# Nanobody side-chain replacements against a Desulfovibrionaceae protein

This site asks a binder to cover nonpolar surface without stranding the polar groups beside it. The target, a Desulfovibrionaceae protein listed as NA (possibly one domain of it), presents acidic and hydrophobic helical residues next to a short strand. Any carboxylate or backbone group that loses water here needs a new partner.

Target sequence: MEISGQLEIGYQDDQGCFHKTFTMRLATLEDIEKAIEAAGIGASTARIRRYEWARTLTQLGSFKDEAITPEMLATLASTEFGILEDAQETLRGKLKAVSNASKNTEC

Starting nanobody: QLQLVESGGGLVQPGGSLRLSCEASGFPFSNYSMYWYRQAPGKQRELVAFITADGSTGYADSVKGRFTISRDNAKNTVYLQMNSLRPEDTAIYYCAKKIYDYGGSTEYWGKGTPVTVSS

Backbone model:
């Protein structure tokens, strides 16, 4: 399950084009573990968060999946944090609602 | 300055309809999800519906099929169309928005618009 959204300013590429559209999936425990490992020993919460989003963003403008890197996200304006967090929290709520509706089939 | 102003509440008979509006300002409305909550007397606030920036929606089970959330980004406004109203829908309805930053989140609420469903 994914959510789509739009950055306010976006990612500016080498050619000066701004990429604003994004698609995000929910992080798994493995995504969190891999983000912590990749961020390095003693990494700040902000750095770990950025590595996490690099794994969970499935589209940013014309970039897809592994083409979306922590280094790209490091260049985003600080105001984009709230937009990405809002999308992630809304996706979590959306998936929770789907899980609750499926309780008729819960084992 | 972030502001949320709800309107459209009132007294309605069971089976009736109301349309709520929430006019928003002071944040990049089109980039954010918007939410409707309600709070009945003596109860905790509960989520009623949400709409994402790209127009996807979600509903509490108790209102599915009866309520429809929509948005108009040109007017910075979110709507809640409430049909087939029941006495248990009686509550103060709020639109709300969390704004996140590295230090945490802040919740912003409108004043609310009261809805009473009674014969």
């Amino acid at each position: 399950m994914e959510i789509s959204g739009q950055l306010e300013i976006g990612y500016q590429d080498d050619q000066g084009c701004f990429h604003k559209t994004f698609t995000m999936r929910l992080a798994t425990l493995e995504d969190i573990e891999k983000a912590i490992e990749a961020a390095g020993i003693g990494a700040s919460t902000a750095r770990i968060r950025r590595y996490e989003w690099a794994r969970t963003l499935t589209q940013l403008g014309s970039f897809k999946d592994e083409a979306i890197t922590p280094e790209m996200l490091a260049t985003l304006a600080s105001t984009e944090f709230g937009i990405l967090e809002d999308a992630q929290e809304t996706l979590r709520g959306k998936l929770k609602a789907v899980s609750n509706a499926s309780k008729n089939t819960e084992c | 300055q972030l502001q949320l102003v709800e309107s459209g509440g009132g007294l309605v008979q069971p089976g009736g309809s109301l349309r709520l509006s929430c006019e928003a300002s002071g944040f990049p409305f089109s980039n954010y999800s918007m939410y409707w909550y309600r709070q009945a007397p003596g109860k905790q606030r509960e989520l009623v519906a949400f709409i994402t920036a790209d127009g996807s929606t979600g509903y509490a089970d108790s209102v599915k099929g009866r309520f429809t959330i929509s948005r108009d980004n040109a007017k910075n406004t979110v709507y809640l169309q409430m049909n087939s109203l029941r006495p248990e829908d009686t509550a103060i309805y709020y639109c709300a928005k969390k704004i996140y930053d590295y230090g945490g989140s802040t919740e912003y609420w409108g004043k609310g618009t009261p809805v009473t469903v009674s014969s």

All structures and binding outcomes here are computed predictions, and none is measured. Numbering runs sequentially along each chain, without an antibody scheme. Each variant is compared with the baseline, the best design so far, beginning with the starting nanobody.

## Isoleucine in place of Asn31

Where isoleucine replaces the binder's Asn31, predicted affinity slips. This CDR1 asparagine hydrogen-bonds to the backbone of target Gln6 and rests against Ile83. Isoleucine's side chain cannot make that bond, a plausible cause, although the variant has no reliable bound structure.

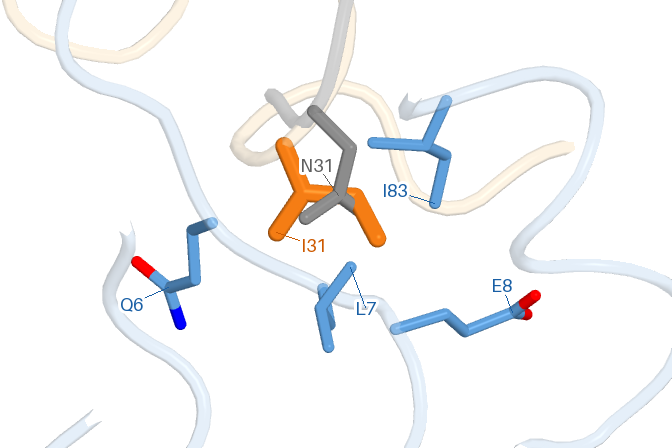
Isoleucine (orange) in place of binder Asn31 (gray), with target Gln6, Leu7, Glu8 and Ile83 in blue. Dashes in these pictures mark polar contacts in a single prediction; the text counts only contacts that most of the models share.

## Proline in place of Asp54

With proline in place of binder Asp54, modelled binding appears diminished. The CDR2 aspartate lies against Ser4 on the target's strand. Proline may constrain the loop unfavorably, but its placement is too uncertain to tell.

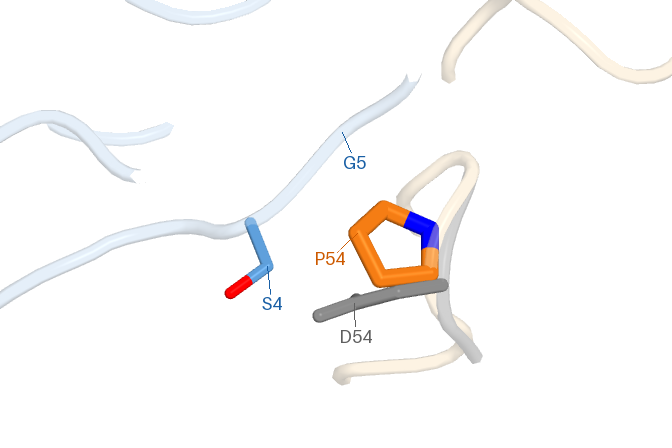
Proline in place of Asp54, overlaid on the baseline pose beside target Ser4 and Gly5.

## Glycine in place of Tyr32

Checked in silico, glycine in place of binder Tyr32 looks like a downgrade. This CDR1 ring covers target Gly82, Ile83 and Asp86. No dependable pose emerges, perhaps because glycine leaves that helical patch uncovered.

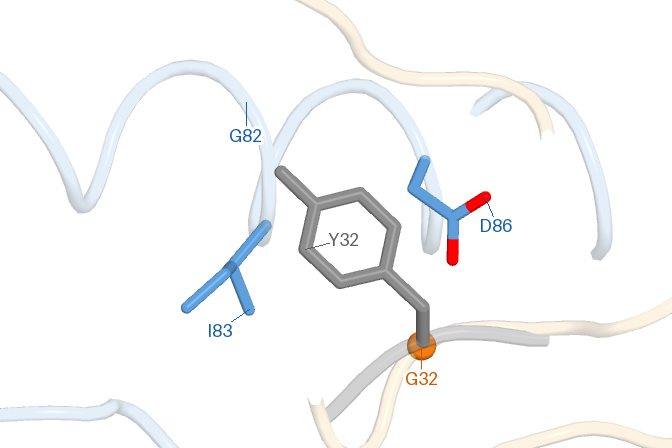
Glycine in place of Tyr32, overlaid on the baseline pose with target Gly82, Ile83 and Asp86.

## Valine in place of Ser56

Introduced into the binder's CDR2, valine in place of Ser56 is a predicted setback. Serine only grazes target Lys94, and the variant cannot be positioned with confidence, so the contacts leave the loss unexplained.

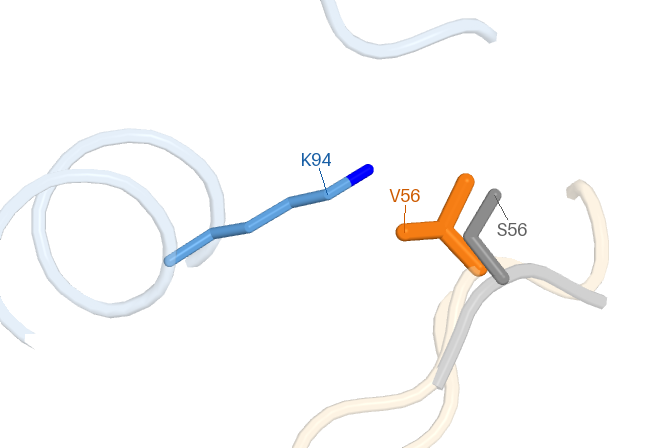
Valine in place of Ser56, overlaid on the baseline pose near target Lys94.

## Asparagine in place of Tyr32

Where asparagine replaces binder Tyr32, computed affinity falls. The new contacts are uncertain, but a small amide probably cannot match the ring's coverage of target Gly82, Ile83 and Asp86.

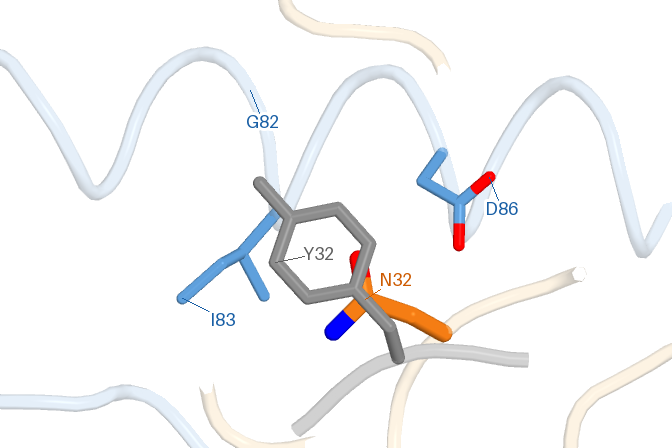
Asparagine in place of Tyr32, with target Gly82, Ile83 and Asp86.

## Arginine in place of Lys98

With arginine in place of binder Lys98, predicted binding appears weaker. This CDR3 lysine makes only marginal contact with target Asp86. Arginine keeps the positive charge yet yields no trustworthy pose, and the cause is unclear.

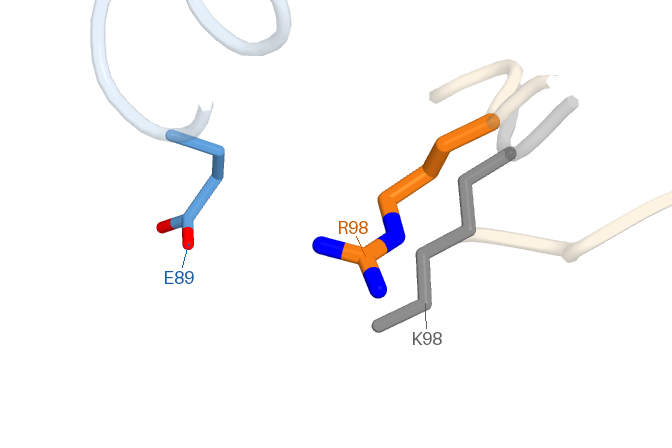
Arginine in place of Lys98, with target Glu89.

## Asparagine in place of Pro28

Checked computationally, asparagine in place of binder Pro28 looks like a step down. Proline sits against target Glu8 and may also stiffen CDR1. Losing either role could matter, though the variant's binding geometry is unresolved.

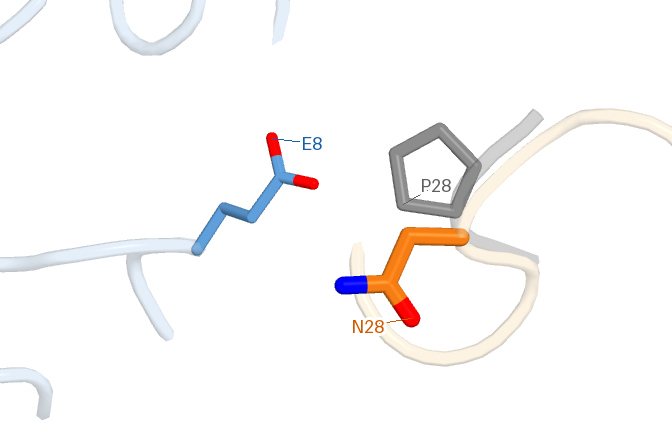
Asparagine in place of Pro28, with target Glu8.

## Methionine in place of Tyr100

Introduced into the binder's CDR3, methionine in place of Tyr100 is a setback for modelled binding. Tyrosine lies across target Glu85, Asp86 and Glu89. A flexible, nonpolar chain may suit this acidic surface less well, but no reliable pose is available to show it.

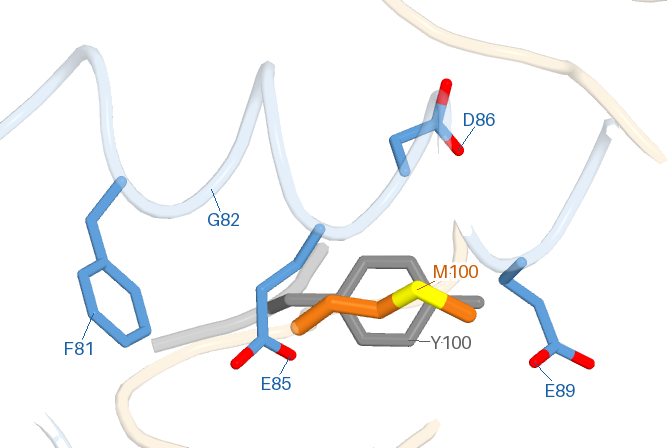
Methionine in place of Tyr100, with target Phe81, Gly82, Glu85, Asp86 and Glu89.

## Valine in place of Asn31

Where valine replaces binder Asn31, expected affinity drops. The variant's placement is uncertain. Like isoleucine, valine branches close to the backbone and offers no polar group to target Gln6, which suggests a shared cause.

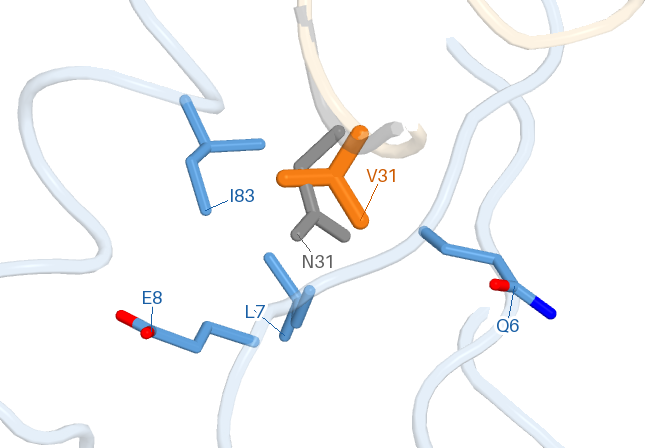
Valine in place of Asn31, with target Gln6, Leu7, Glu8 and Ile83.

## Histidine in place of Asp54

With histidine in place of binder Asp54, computed binding appears reduced. A larger ring replaces the short carboxylate beside target Ser4. Without a credible pose, the effects of size and charge remain guesses.

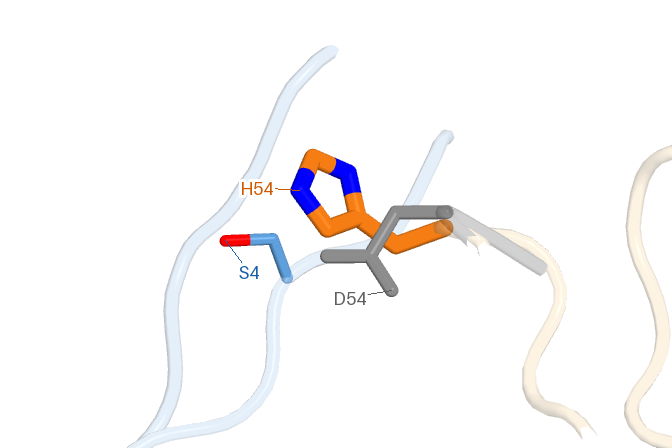
Histidine in place of Asp54, overlaid on the baseline pose beside target Ser4.

## Leucine in place of Tyr35

Checked in silico, leucine in place of binder Tyr35 looks like an upgrade, and this variant becomes the baseline. The CDR1 tyrosine hydrogen-bonds to target Thr90, whereas leucine has no persistent target contact.

The gains lie elsewhere: binder Tyr32 bonds to the backbone of target Ile83, and binder Thr52 and Tyr100 meet target Thr90 and Gly82, respectively. Binder Ser33 and Phe50 lose their packing against Thr90, and Thr52 leaves target Ile3. Removing the bulky ring may let the loops settle better against the helix.

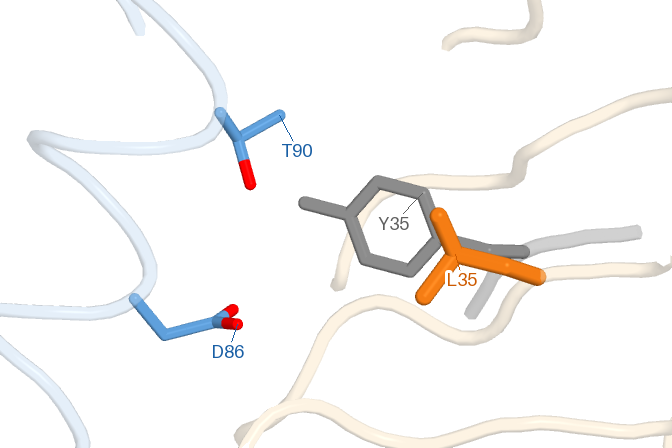
Leucine in place of Tyr35, with target Asp86 and Thr90.

## Serine in place of Asn31

Introduced into the Leu35 baseline, serine in place of Asn31 is a predicted improvement and is carried forward. Serine keeps both the bond to the target's Gln6 backbone and the contact with Ile83. Binder Asp54 gains a hydrogen bond to the backbone of target Ser4, while binder Ser33 loses one to target Thr90. The shorter polar side chain may allow a closer fit along the strand.

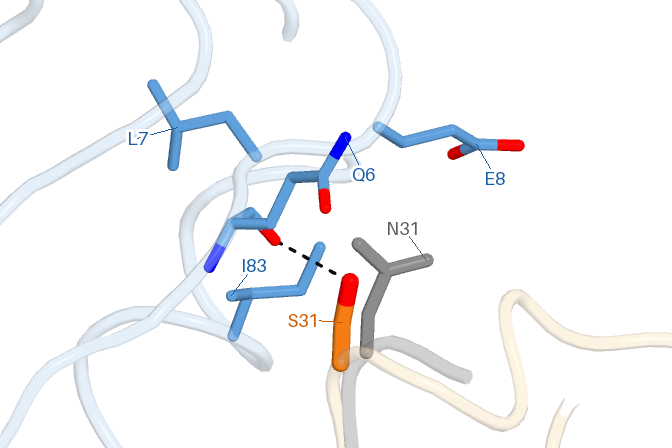
Serine in place of Asn31, with target Gln6, Leu7, Glu8 and Ile83.

## Histidine in place of Tyr100

Where histidine replaces binder Tyr100, modelled affinity slips. In this baseline, tyrosine touches target Gly82, Glu85 and Asp86 and hydrogen-bonds to Asp86. Histidine keeps all of these and adds Glu89, while binder Ser33 regains its bond to target Thr90. The contacts do not account for the decline.

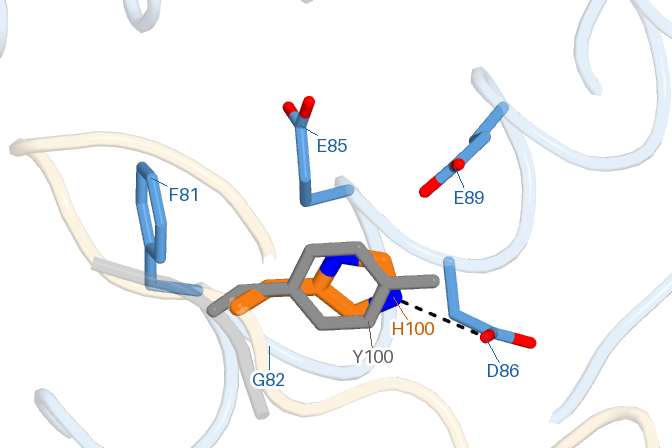
Histidine in place of Tyr100, with target Phe81, Gly82, Glu85, Asp86 and Glu89.

## Phenylalanine in place of Tyr100

With phenylalanine in place of binder Tyr100, predicted binding appears diminished. The ring keeps its packing and reaches target Glu89, and binder Ser33 again bonds to target Thr90, but the hydroxyl's bond to Asp86 is gone. Since histidine retains such a bond and also fares worse, tyrosine's advantage probably combines shape with polarity.

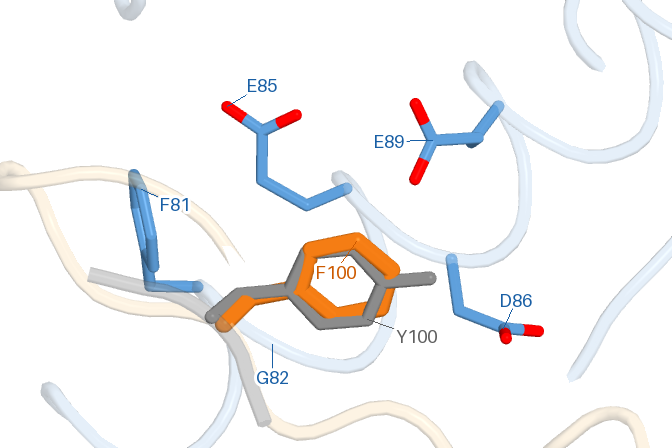
Phenylalanine in place of Tyr100, with target Phe81, Gly82, Glu85, Asp86 and Glu89.

## Alanine in place of Thr52

Checked computationally, alanine in place of binder Thr52 looks like an upgrade, and it joins Leu35 and Ser31 in the baseline. The CDR2 threonine presses against target Thr90, whereas alanine only brushes Thr90 and Ile3. Binder Ser33 recovers its hydrogen bond to Thr90, perhaps because the smaller neighbor leaves room. That bond also appears in the two preceding variants, so it does not guarantee a gain.

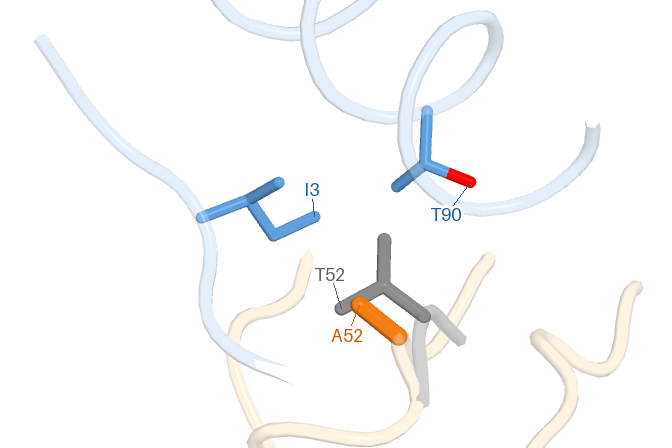
Alanine in place of Thr52, with target Ile3 and Thr90.

## Leucine in place of Tyr32

Introduced into this baseline, leucine in place of Tyr32 is a setback for computed binding. Leucine still touches target Ile83 and Asp86 but loses Gly82 and the bond to the Ile83 backbone. Binder Tyr100 also loses its Gly82 contact and Asp86 bond. A salt bridge gained between binder Lys97 and target Asp86 apparently does not compensate.

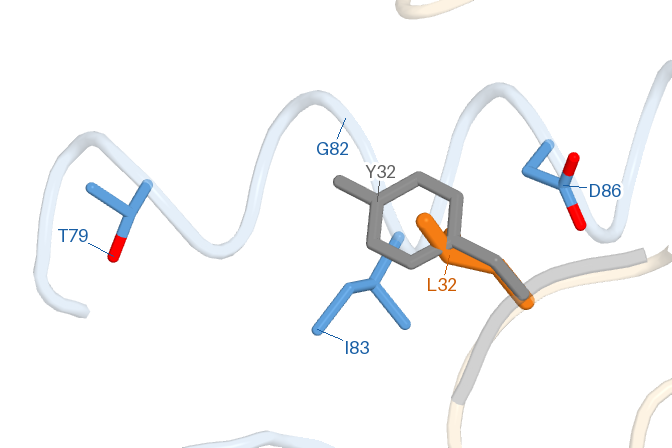
Leucine in place of Tyr32, with target Thr79, Gly82, Ile83 and Asp86.

## Isoleucine in place of Ser31

Where isoleucine replaces binder Ser31, predicted affinity falls sharply. Isoleucine contacts target Glu8 and Ile83 but forfeits the bond to the Gln6 backbone. Binder Pro28 and Asp54 lose their packing against target Glu8 and Ser4, respectively, and binder Tyr32 loses its bond to Ile83. Branched, nonpolar bulk here seems to unsettle both CDR1 and CDR2.

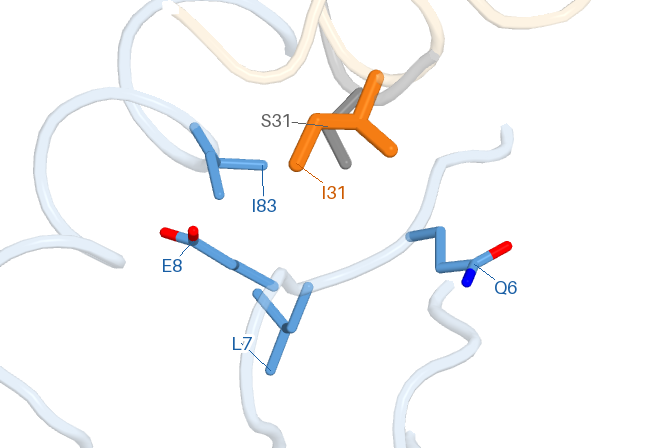
Isoleucine in place of Ser31, with target Gln6, Leu7, Glu8 and Ile83.

## Ser31, Leu35 and Ala52 together

The best design carries serine in place of Asn31, leucine in place of Tyr35 and alanine in place of Thr52. It is predicted to bind far better than the starting nanobody, with moderate confidence in the modelled interface.

Final sequence: QLQLVESGGGLVQPGGSLRLSCEASGFPFSSYSMLWYRQAPGKQRELVAFIAADGSTGYADSVKGRFTISRDNAKNTVYLQMNSLRPEDTAIYYCAKKIYDYGGSTEYWGKGTPVTVSS

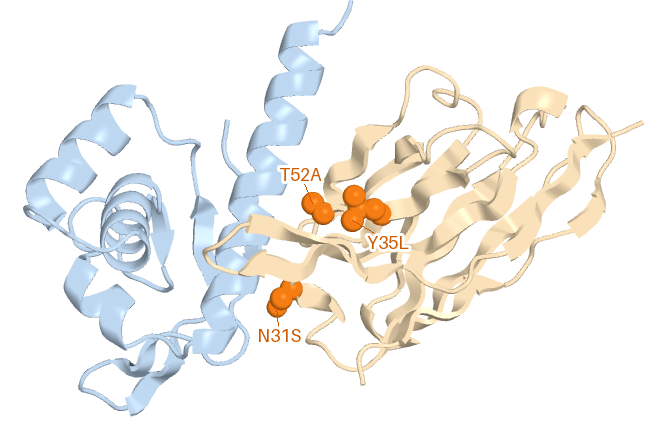
The final complex, with the target pale blue, the binder pale orange and the replaced side chains as orange spheres.

## What this target wants from a binder

Against the target's helix, the predictions favor tyrosines at binder positions 32 and 100, which combine broad packing with hydrogen bonds to the Ile83 backbone and Asp86, respectively. Binder Ser33 adds bonds to target Asp86 and Thr90. Along the strand, they favor short polar side chains that reach the target's backbone: Ser31 for Gln6 and Asp54 for Ser4.

Around this core, binder Pro28 meets target Glu8, and binder Ser56 bonds to target Lys94. The binder's Phe50 covers target Thr90 and Lys94, and its Tyr102 covers target Ala46 and Phe81, though no variant tests these rings or Ser33. At binder positions 35 and 52, the smaller leucine and alanine are preferred despite making little direct contact.

The predictions disfavor branched hydrophobic residues at binder positions 31 and 56, proline or histidine at 54, asparagine at 28, arginine at 98, and every tested substitute for Tyr32 or Tyr100. They favor keeping the polar partners and those two tyrosines while trimming nearby bulk.